The site on this DUF4136 domain-containing protein from Insolitispirillum peregrinum posed a problem of mixed chemistry. Aromatic side chains, which favor nonpolar cover, lay among acidic and basic ones, which are costly to take out of water without a polar partner. A binder had to accommodate both on one surface.

Target sequence: MLRRVITGLAVLASSLLGACEDAPVSTVLYSSGQASTYLDYVASRGALLVEPLNNPFSVGQTWFSETLAGMVRNSISYRTLSTTGDERRAMETKFRLRFVFDPPDGYDPRQMCQGVAPAEHQTRDHLVVLAVFCNDGEMEAAVRGSVIYPNQPGDKQFEALINQMIRQMFAPPSPGGP

Starting sequence of the 64-residue minibinder: QEEEEEERRQSQSEREKEELKEFIRRKYEERRRRANEKNDEELDEEEEEELEELQQMLERIDRR

The predicted pose of the binder on its target:
Amino acid sequence: MLRRVITGLAVLASSLLGACEDAPVSTVLYSSGQASTYLDYVASRGALLVEPLNNPFSVGQTWFSETLAGMVRNSISYRTLSTTGDERRAMETKFRLRFVFDPPDGYDPRQMCQGVAPAEHQTRDHLVVLAVFCNDGEMEAAVRGSVIYPNQPGDKQFEALINQMIRQMFAPPSPGGP
Amino acid sequence: QEEEEEERRQSQSEREKEELKEFIRRKYEERRRRANEKNDEELDEEEEEELEELQQMLERIDRR
């Protein structure tokens, strides 16, 4: 009884606080368990290529690719790793990190490692992001995330989403939790 | 000329495969050495799982 009444009042208080539910949400769709080790290999060779396959913002593609690469780099700053959005500057390996934004329902993230961007997009009040780590045409890891639609790539909630997704993608395999 | 380009791509692919395998082998040896530095007679479960994972990676690379 008292708990339900307090919950109702808390909902009203949350409304007064606003944006409490702006936090990004993400989940791992797939992991071979080996992405972290492959990332170590890439880091020993040079810069990790970061490739957005589409762009949900009104900014230039080159600038967006480099900005996104910078966010990826900053997400795993505890490693000695370089990133780039420019294929010419990436180390020549078969590994790369790809992003798709606002995919339509039913889009298969494995297609991202085949270089197949969605033909269309579904924009909602939340931005949906797919991130995959590709070993040539093979998907080693995939993460899906969402956040309330940001105005620009520099918005803190977008940066937080990318940070969260990348950290989940390259976390070492867990031996089963607590 | 297409045949020559194909041979070049295949040779490059095989070199990259071998470089990746060598990297994984070095990582395996490094983990094994660190496990031995703990002066234990047996590896714990986490160490065993990590070493097994690296071996599986080597096998997977060979399949490709």

All structures and outcomes described here come from computer prediction, not measurement, and may not reflect real binding.

At the start, binder helix 2 laid L20 and F23 against the target's aromatic patch of Y38, Y41 and F95, while helix 3 placed M57 against target Q34, T37 and Y38. Around them, binder E19, K27, R60 and R64 formed salt bridges with target R45, D40, E140 and E138, respectively. Each mutant was made from the running best and compared with it.

## Mutant 1: E7G, Q12Y

Binder E7, in helix 1, had no stable target contact, and Q12, in the following loop, only grazed target E92. With glycine and tyrosine there, the modelled interface was essentially unchanged, and the starting design was kept. The pose shifted, and Y12 lay against target K94 and N135, hydrogen bonding to the latter. These new contacts brought no net gain.

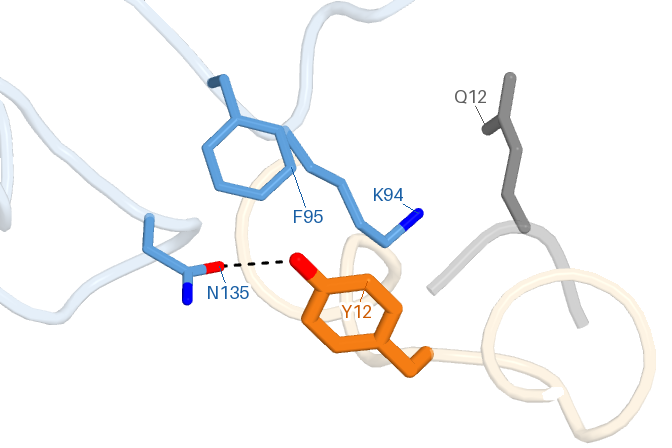
Q12Y near target K94, F95 and N135, with the old binder laid onto the new pose; in the close-ups, old side chains are gray, new ones orange and target residues blue. In every panel, a dashed line is a polar contact in that particular model; the text goes by what most predictions agree on, which may be fewer bonds.

## Mutant 2: F23K, I61L

Binder F23 rested on target D40 and Y41, while I61 in helix 3 brushed target Y38. The pair of substitutions was predicted to impair binding severely. No reliable pose emerged. Replacing an aromatic ring with a flexible, charged chain probably removed useful cover from Y41, although I61L may have contributed.

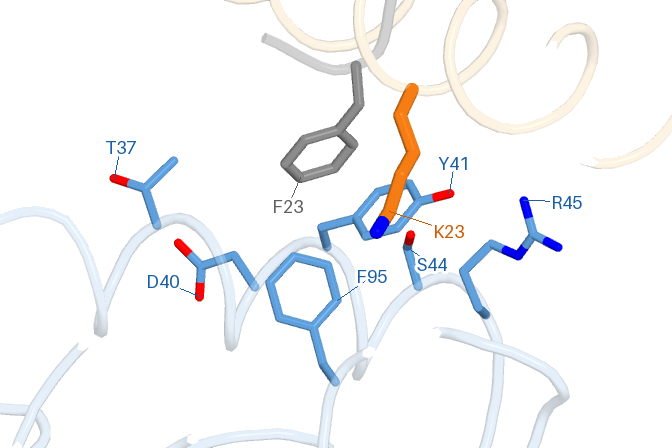
F23K laid onto the earlier design's pose, with target T37, D40, Y41, S44, R45 and F95.

## Mutant 3: L20W, R60Y, R64Q

Binder L20 touched all three aromatics of the target patch. R60 hydrogen bonded to target Q34 and paired with E140, and the terminal R64 engaged target N135 and E138. The modelled interface deteriorated sharply, and the binder could not be placed with confidence. Tryptophan may have crowded the patch, but two positive charges facing glutamates vanished at the same time.

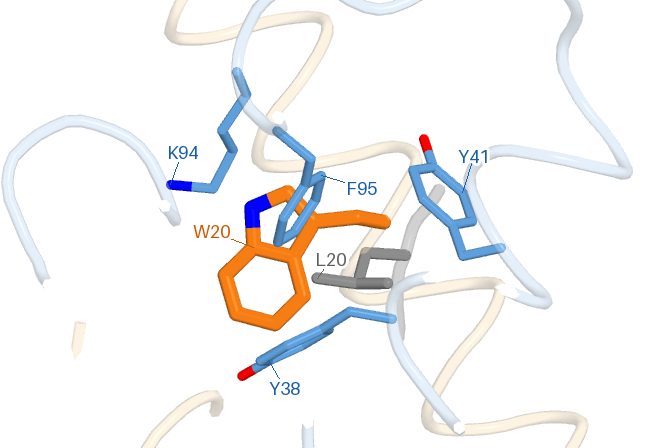
L20W with target Y38, Y41, K94 and F95.

## Mutant 4: E5D, E19R

Binder E5 in helix 1 made no lasting contact, whereas E19 formed a salt bridge with target R45. These substitutions were predicted to improve binding, and both entered the running best. D5 stayed off the target. R19 lay against R45 despite their like charges and reached a new partner, target E92. Arginines can stack, especially with a carboxylate nearby, so E19R was the likelier contributor.

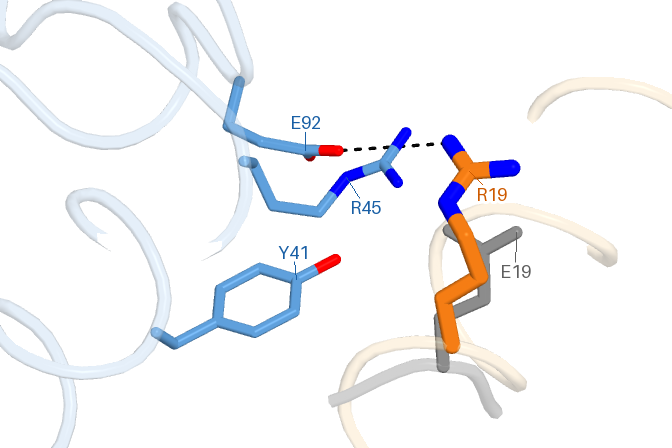
E19R with target Y41, R45 and E92.

## Mutant 5: R19W, R60Y

Binder R19 sat against target R45 and E92, and R60 now linked target Q34, E138 and E140. With aromatics at both positions, the modelled interface deteriorated badly. The prediction gave no trustworthy pose. Neither ring could replace an arginine's salt bridges, a plausible cause, though R60Y was never tested alone.

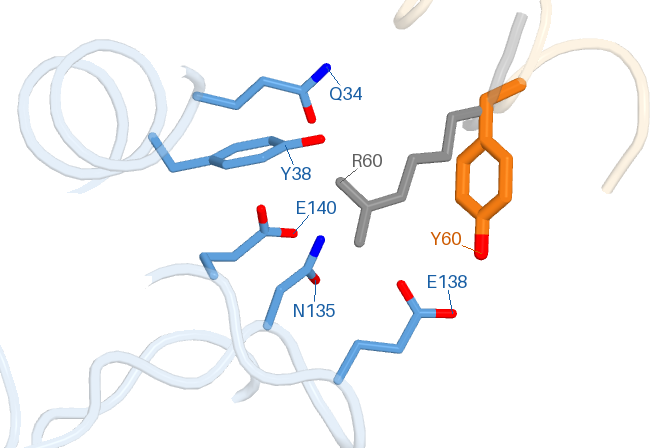
R60Y laid onto the earlier design's pose, with target Q34, Y38, N135, E138 and E140.

## Mutant 6: E53K, R64F

Binder E53 in helix 3 by now only skimmed target S32, G33 and Q34, while R64 paired with target E138. The modelled interface improved, making this the running best. K53 settled against target G33, and F64 against target K94. A phenyl ring suits the hydrocarbon stem of a lysine, and R60 had also been pairing with E138, which may have made R64 dispensable. The two contributions could not be separated.

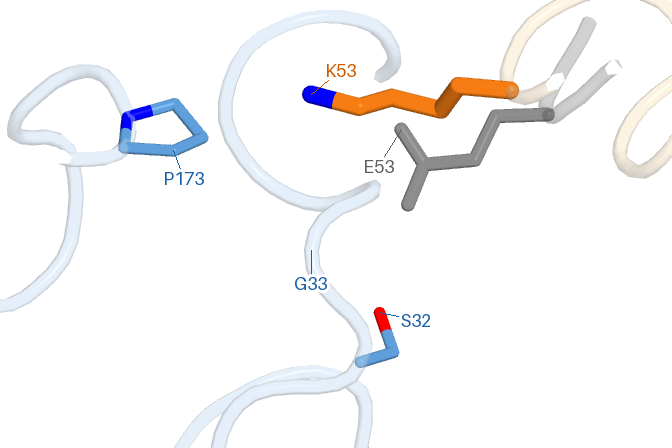
E53K with target S32, G33 and P173.

## Mutant 7: R19A, I24L

Binder R19 still leaned on target R45, though no longer paired with E92, and its helix 2 neighbor I24 had marginal contact with target T37. A large impairment of binding was predicted for this mutant. A19 scarcely reached target Y41 and R45, while L24 remained marginal. Binder K27 also lost its packing against T37, and binder E16 came close to the like-charged target E92. Shortening residue 19 seemed the likelier cause.

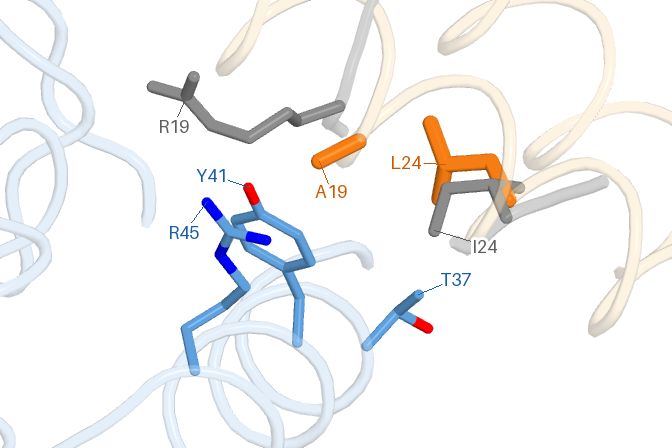
R19A and I24L with target T37, Y41 and R45.

## Mutant 8: E49R, K53M

In binder helix 3, E49 had no persistent contact and K53 lay against target G33. Arginine and methionine here were predicted to improve binding, and both were carried forward. R49 only grazed target S174 and P175, while M53 packed against target Q34. An uncharged, flexible chain may have fitted better along that glutamine, although R49 could also have helped.

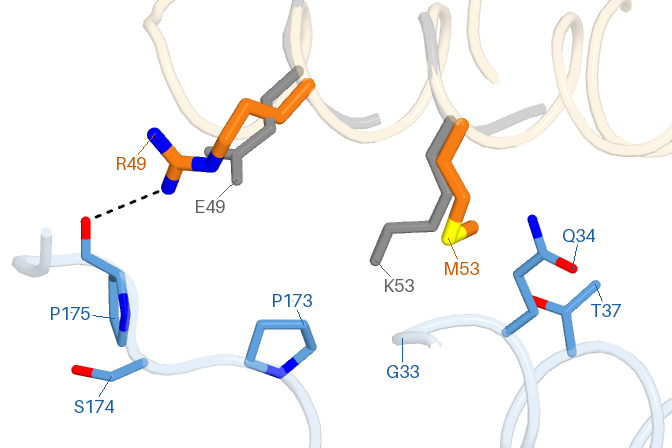
K53M and E49R with target G33, Q34, T37, P173, S174 and P175.

## Mutant 9: L20F, M53Q, I61V

Binder L20 spanned target Y38, Y41 and F95, M53 touched target Q34, and I61 brushed Y38. The modelled interface deteriorated markedly. F20 kept the tyrosines but lost F95, Q53 hydrogen bonded to the backbone of target G33, and V61 fell out of contact. Binder F64 gained contacts with Y41 and F95, while R60 lost its salt bridge to target E140. The bulkier residue 20 may have disturbed the fit, but no substitution was isolated.

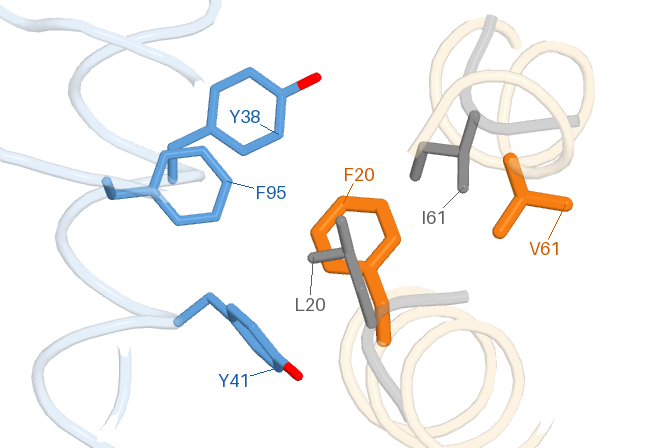
L20F and I61V with target Y38, Y41 and F95.

## Mutant 10: R19N, R60K

Binder R19 lay beside target R45, and R60 engaged target Q34, E138 and E140. Replacing both arginines was predicted to impair binding. Yet N19 packed against target Y41 and R45, and K60 kept all three partners. The contacts did not explain the loss, though arginine's broad, flat end group may have mattered at either position.

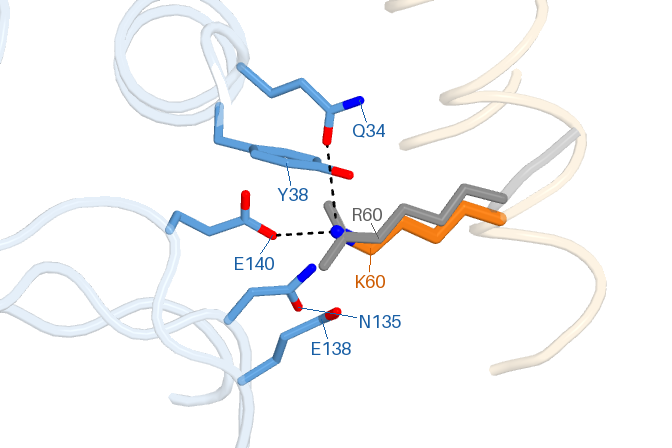
R60K with target Q34, Y38, N135, E138 and E140.

## Mutant 11: E7G, S11N, Q12Y

None of binder E7, S11 and Q12 held a stable contact in the running best. With all three replaced, the modelled interface improved, and the set was retained. G7 and N11 stayed clear of the target, but Y12 hydrogen bonded to target E92 and lay against K94. Binder R19 gained packing with target Y41, and both R60 and F64 gained contacts with target Y38. Since E7G and Q12Y had made no difference in mutant 1, the benefit presumably depended on S11N or on the substitutions accumulated since.

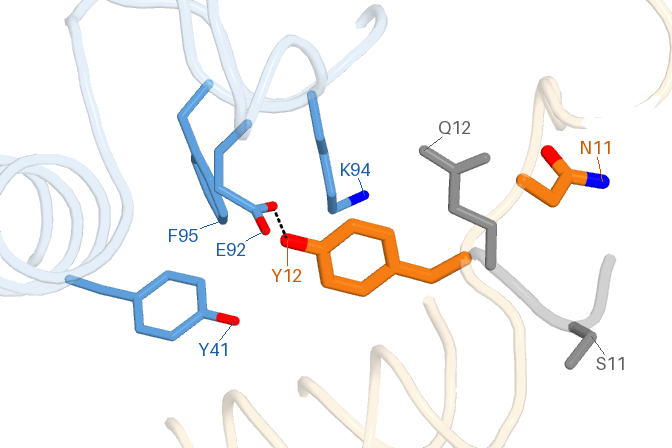
Q12Y and S11N with target Y41, E92, K94 and F95, the old binder laid onto the new pose.

## Mutant 12: R8H, E16G

Binder R8, in the loop after helix 1, now formed a salt bridge with target E87, while E16 in helix 2 just reached target Y41. Binding was predicted to be greatly impaired. No dependable pose was found. A shorter, mostly neutral histidine would struggle to keep the salt bridge, and glycine could have loosened helix 2; either might account for the result.

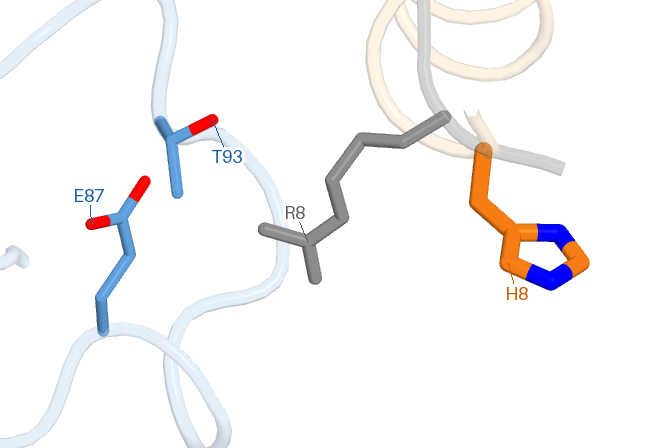
R8H laid onto the earlier design's pose, with target E87 and T93.

## Mutant 13: L20T, E46K, F64M

Binder L20 covered the target's aromatic patch, E46 in helix 3 grazed target P175, and F64 touched target Y38, K94 and N135. The modelled interface deteriorated substantially. In a different pose, T20 kept Y38 and F95 and hydrogen bonded to N135, but lost Y41. K46 had no stable partner, and M64 moved to target T37. Losing the leucine and the terminal ring together probably removed packing that fixed the binder's orientation.

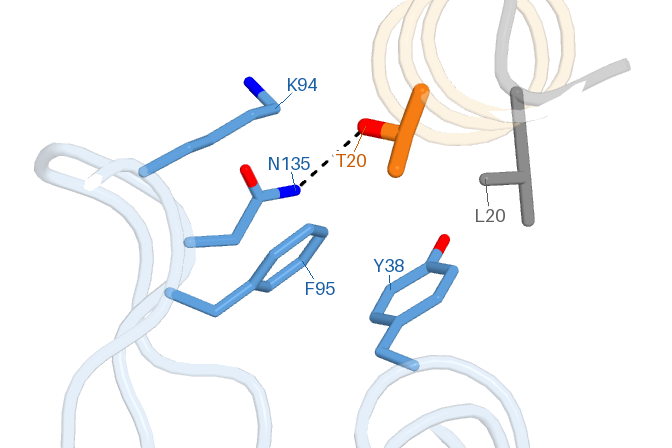
L20T with target Y38, K94, F95 and N135, the old binder laid onto the new pose.

## Mutant 14: I24L, E46F

Binder I24 and E46 lightly touched target T37 and P175, respectively. Leucine and phenylalanine left predicted binding about the same, so neither was kept. L24 remained marginal, and F46 packed along target P173, S174 and P175 without evident benefit. The tolerance of I24L here pointed further toward R19A as the trouble in mutant 7.

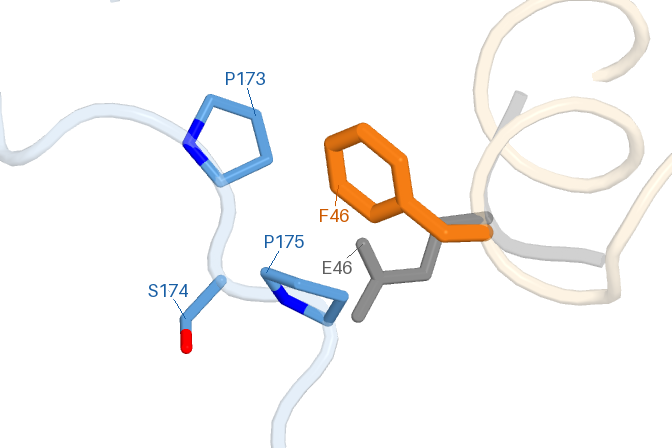
E46F with target P173, S174 and P175.

## Mutant 15: Q10I, Q56R

Binder Q10, a loop residue, brushed target D136, and Q56 in helix 3 had no lasting contact. The modelled interface hardly changed, and the running best stood. Neither I10 nor R56 engaged the target, as might be expected of positions facing solvent.

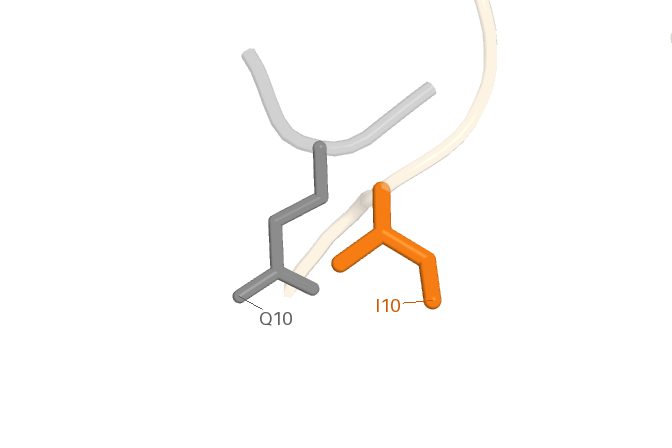
Q10I, with no target residue close enough to be drawn.

## Mutant 16: Q10E, F23I, I61E

Binder Q10 and I61 had slight contacts with target D136 and Y38, while F23 rested on target D40 and Y41. Together, the substitutions were predicted to impair binding heavily. The binder's placement became uncertain. Isoleucine may have been a poor stand-in for the flat ring, and the new glutamates added negative charge near an acidic surface. As in mutant 2, positions 23 and 61 changed together, so their roles stayed entangled.

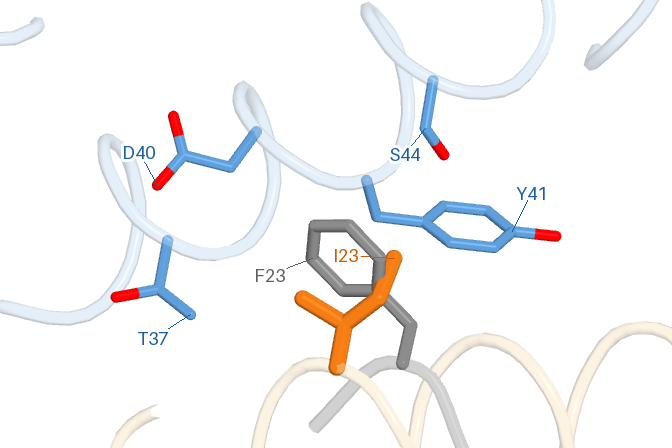
F23I with target T37, D40, Y41 and S44.

## Mutant 17: Q10L, E42R, E46F

Binder Q10 grazed target D136, E42 in the loop before helix 3 had no stable contact, and E46 grazed target P175. No appreciable change in binding was predicted, and the substitutions were dropped. L10 skimmed target N135 through E138, R42 stayed free, and F46 packed against P175. Binder F23 also reached target S44. These additions were apparently too peripheral to matter.

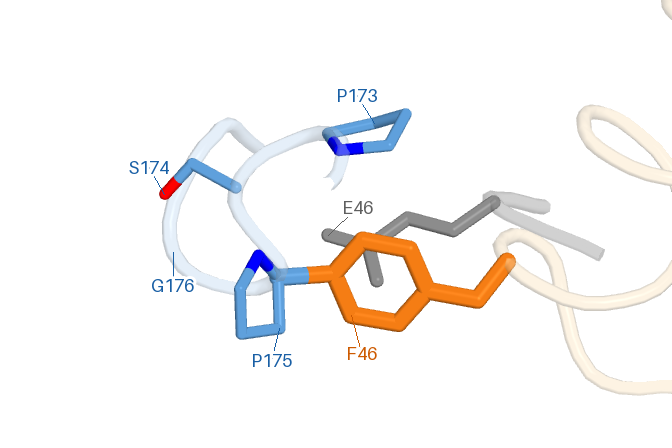
E46F with target P173, S174, P175 and G176.

## Mutant 18: R9G, E46F

Binder R9, a loop residue, had no steady partner, and E46 lay at the edge of target P175. Once more the modelled interface stayed much as it was, as did the running best. G9 brushed target D136, and F46 packed against target P173 and P175. Aromatic rings often sit well on prolines, but this loop near the target's C-terminus may have been too mobile to provide an anchor.

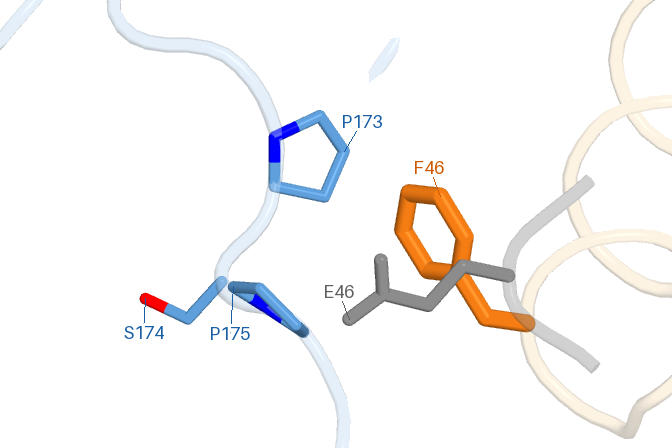
E46F with target P173, S174 and P175.

## What the target wants from a binder

The best design overall was mutant 11, carrying E5D, E7G, S11N, Q12Y, E19R, E49R, E53M and R64F relative to the start. Its interface was confidently modelled, and it was predicted to bind far better than the starting design.

Final sequence: QEEEDEGRRQNYSEREKERLKEFIRRKYEERRRRANEKNDEELDEEEERELEMLQQMLERIDRF

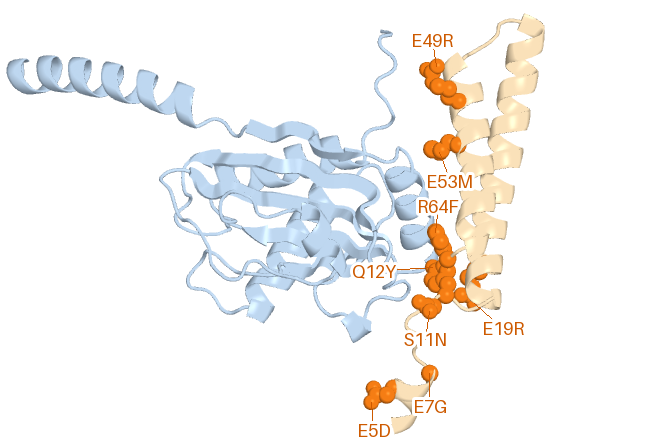
The whole final complex, with the target pale blue, the binder pale orange and side chains that differ from the start as orange spheres.

The predictions favored a nonpolar center. Binder L20 fitted target Y38, Y41 and F95, the ring of F23 covered target D40 and Y41, and M57, which was never varied, lay across target Q34, T37 and Y38. Beside these, the favored design had methionine at 53 against target Q34, phenylalanine at 64 against target Y38, K94 and N135, and tyrosine at 12 to pack on K94 and hydrogen bond to target E92.

Around that center, the predictions favored long, basic side chains: binder R8 for target E87, the unvaried K27 for target D40, and R60 for target E138 and E140, with hydrogen bonds to Q34 and Y38. Arginine was also preferred at binder position 19, against target Y41 and R45, despite the like charge.

Every substitution was made alongside others, so the warnings applied to combinations. The predictions disfavored all mutants that enlarged or shrank binder L20, removed the ring of F23 while altering I61, or replaced R8, R19 or R60. Extra packing on the target's proline-rich tail, and changes at outlying binder positions 9, 10, 42 and 56, offered no predicted gain.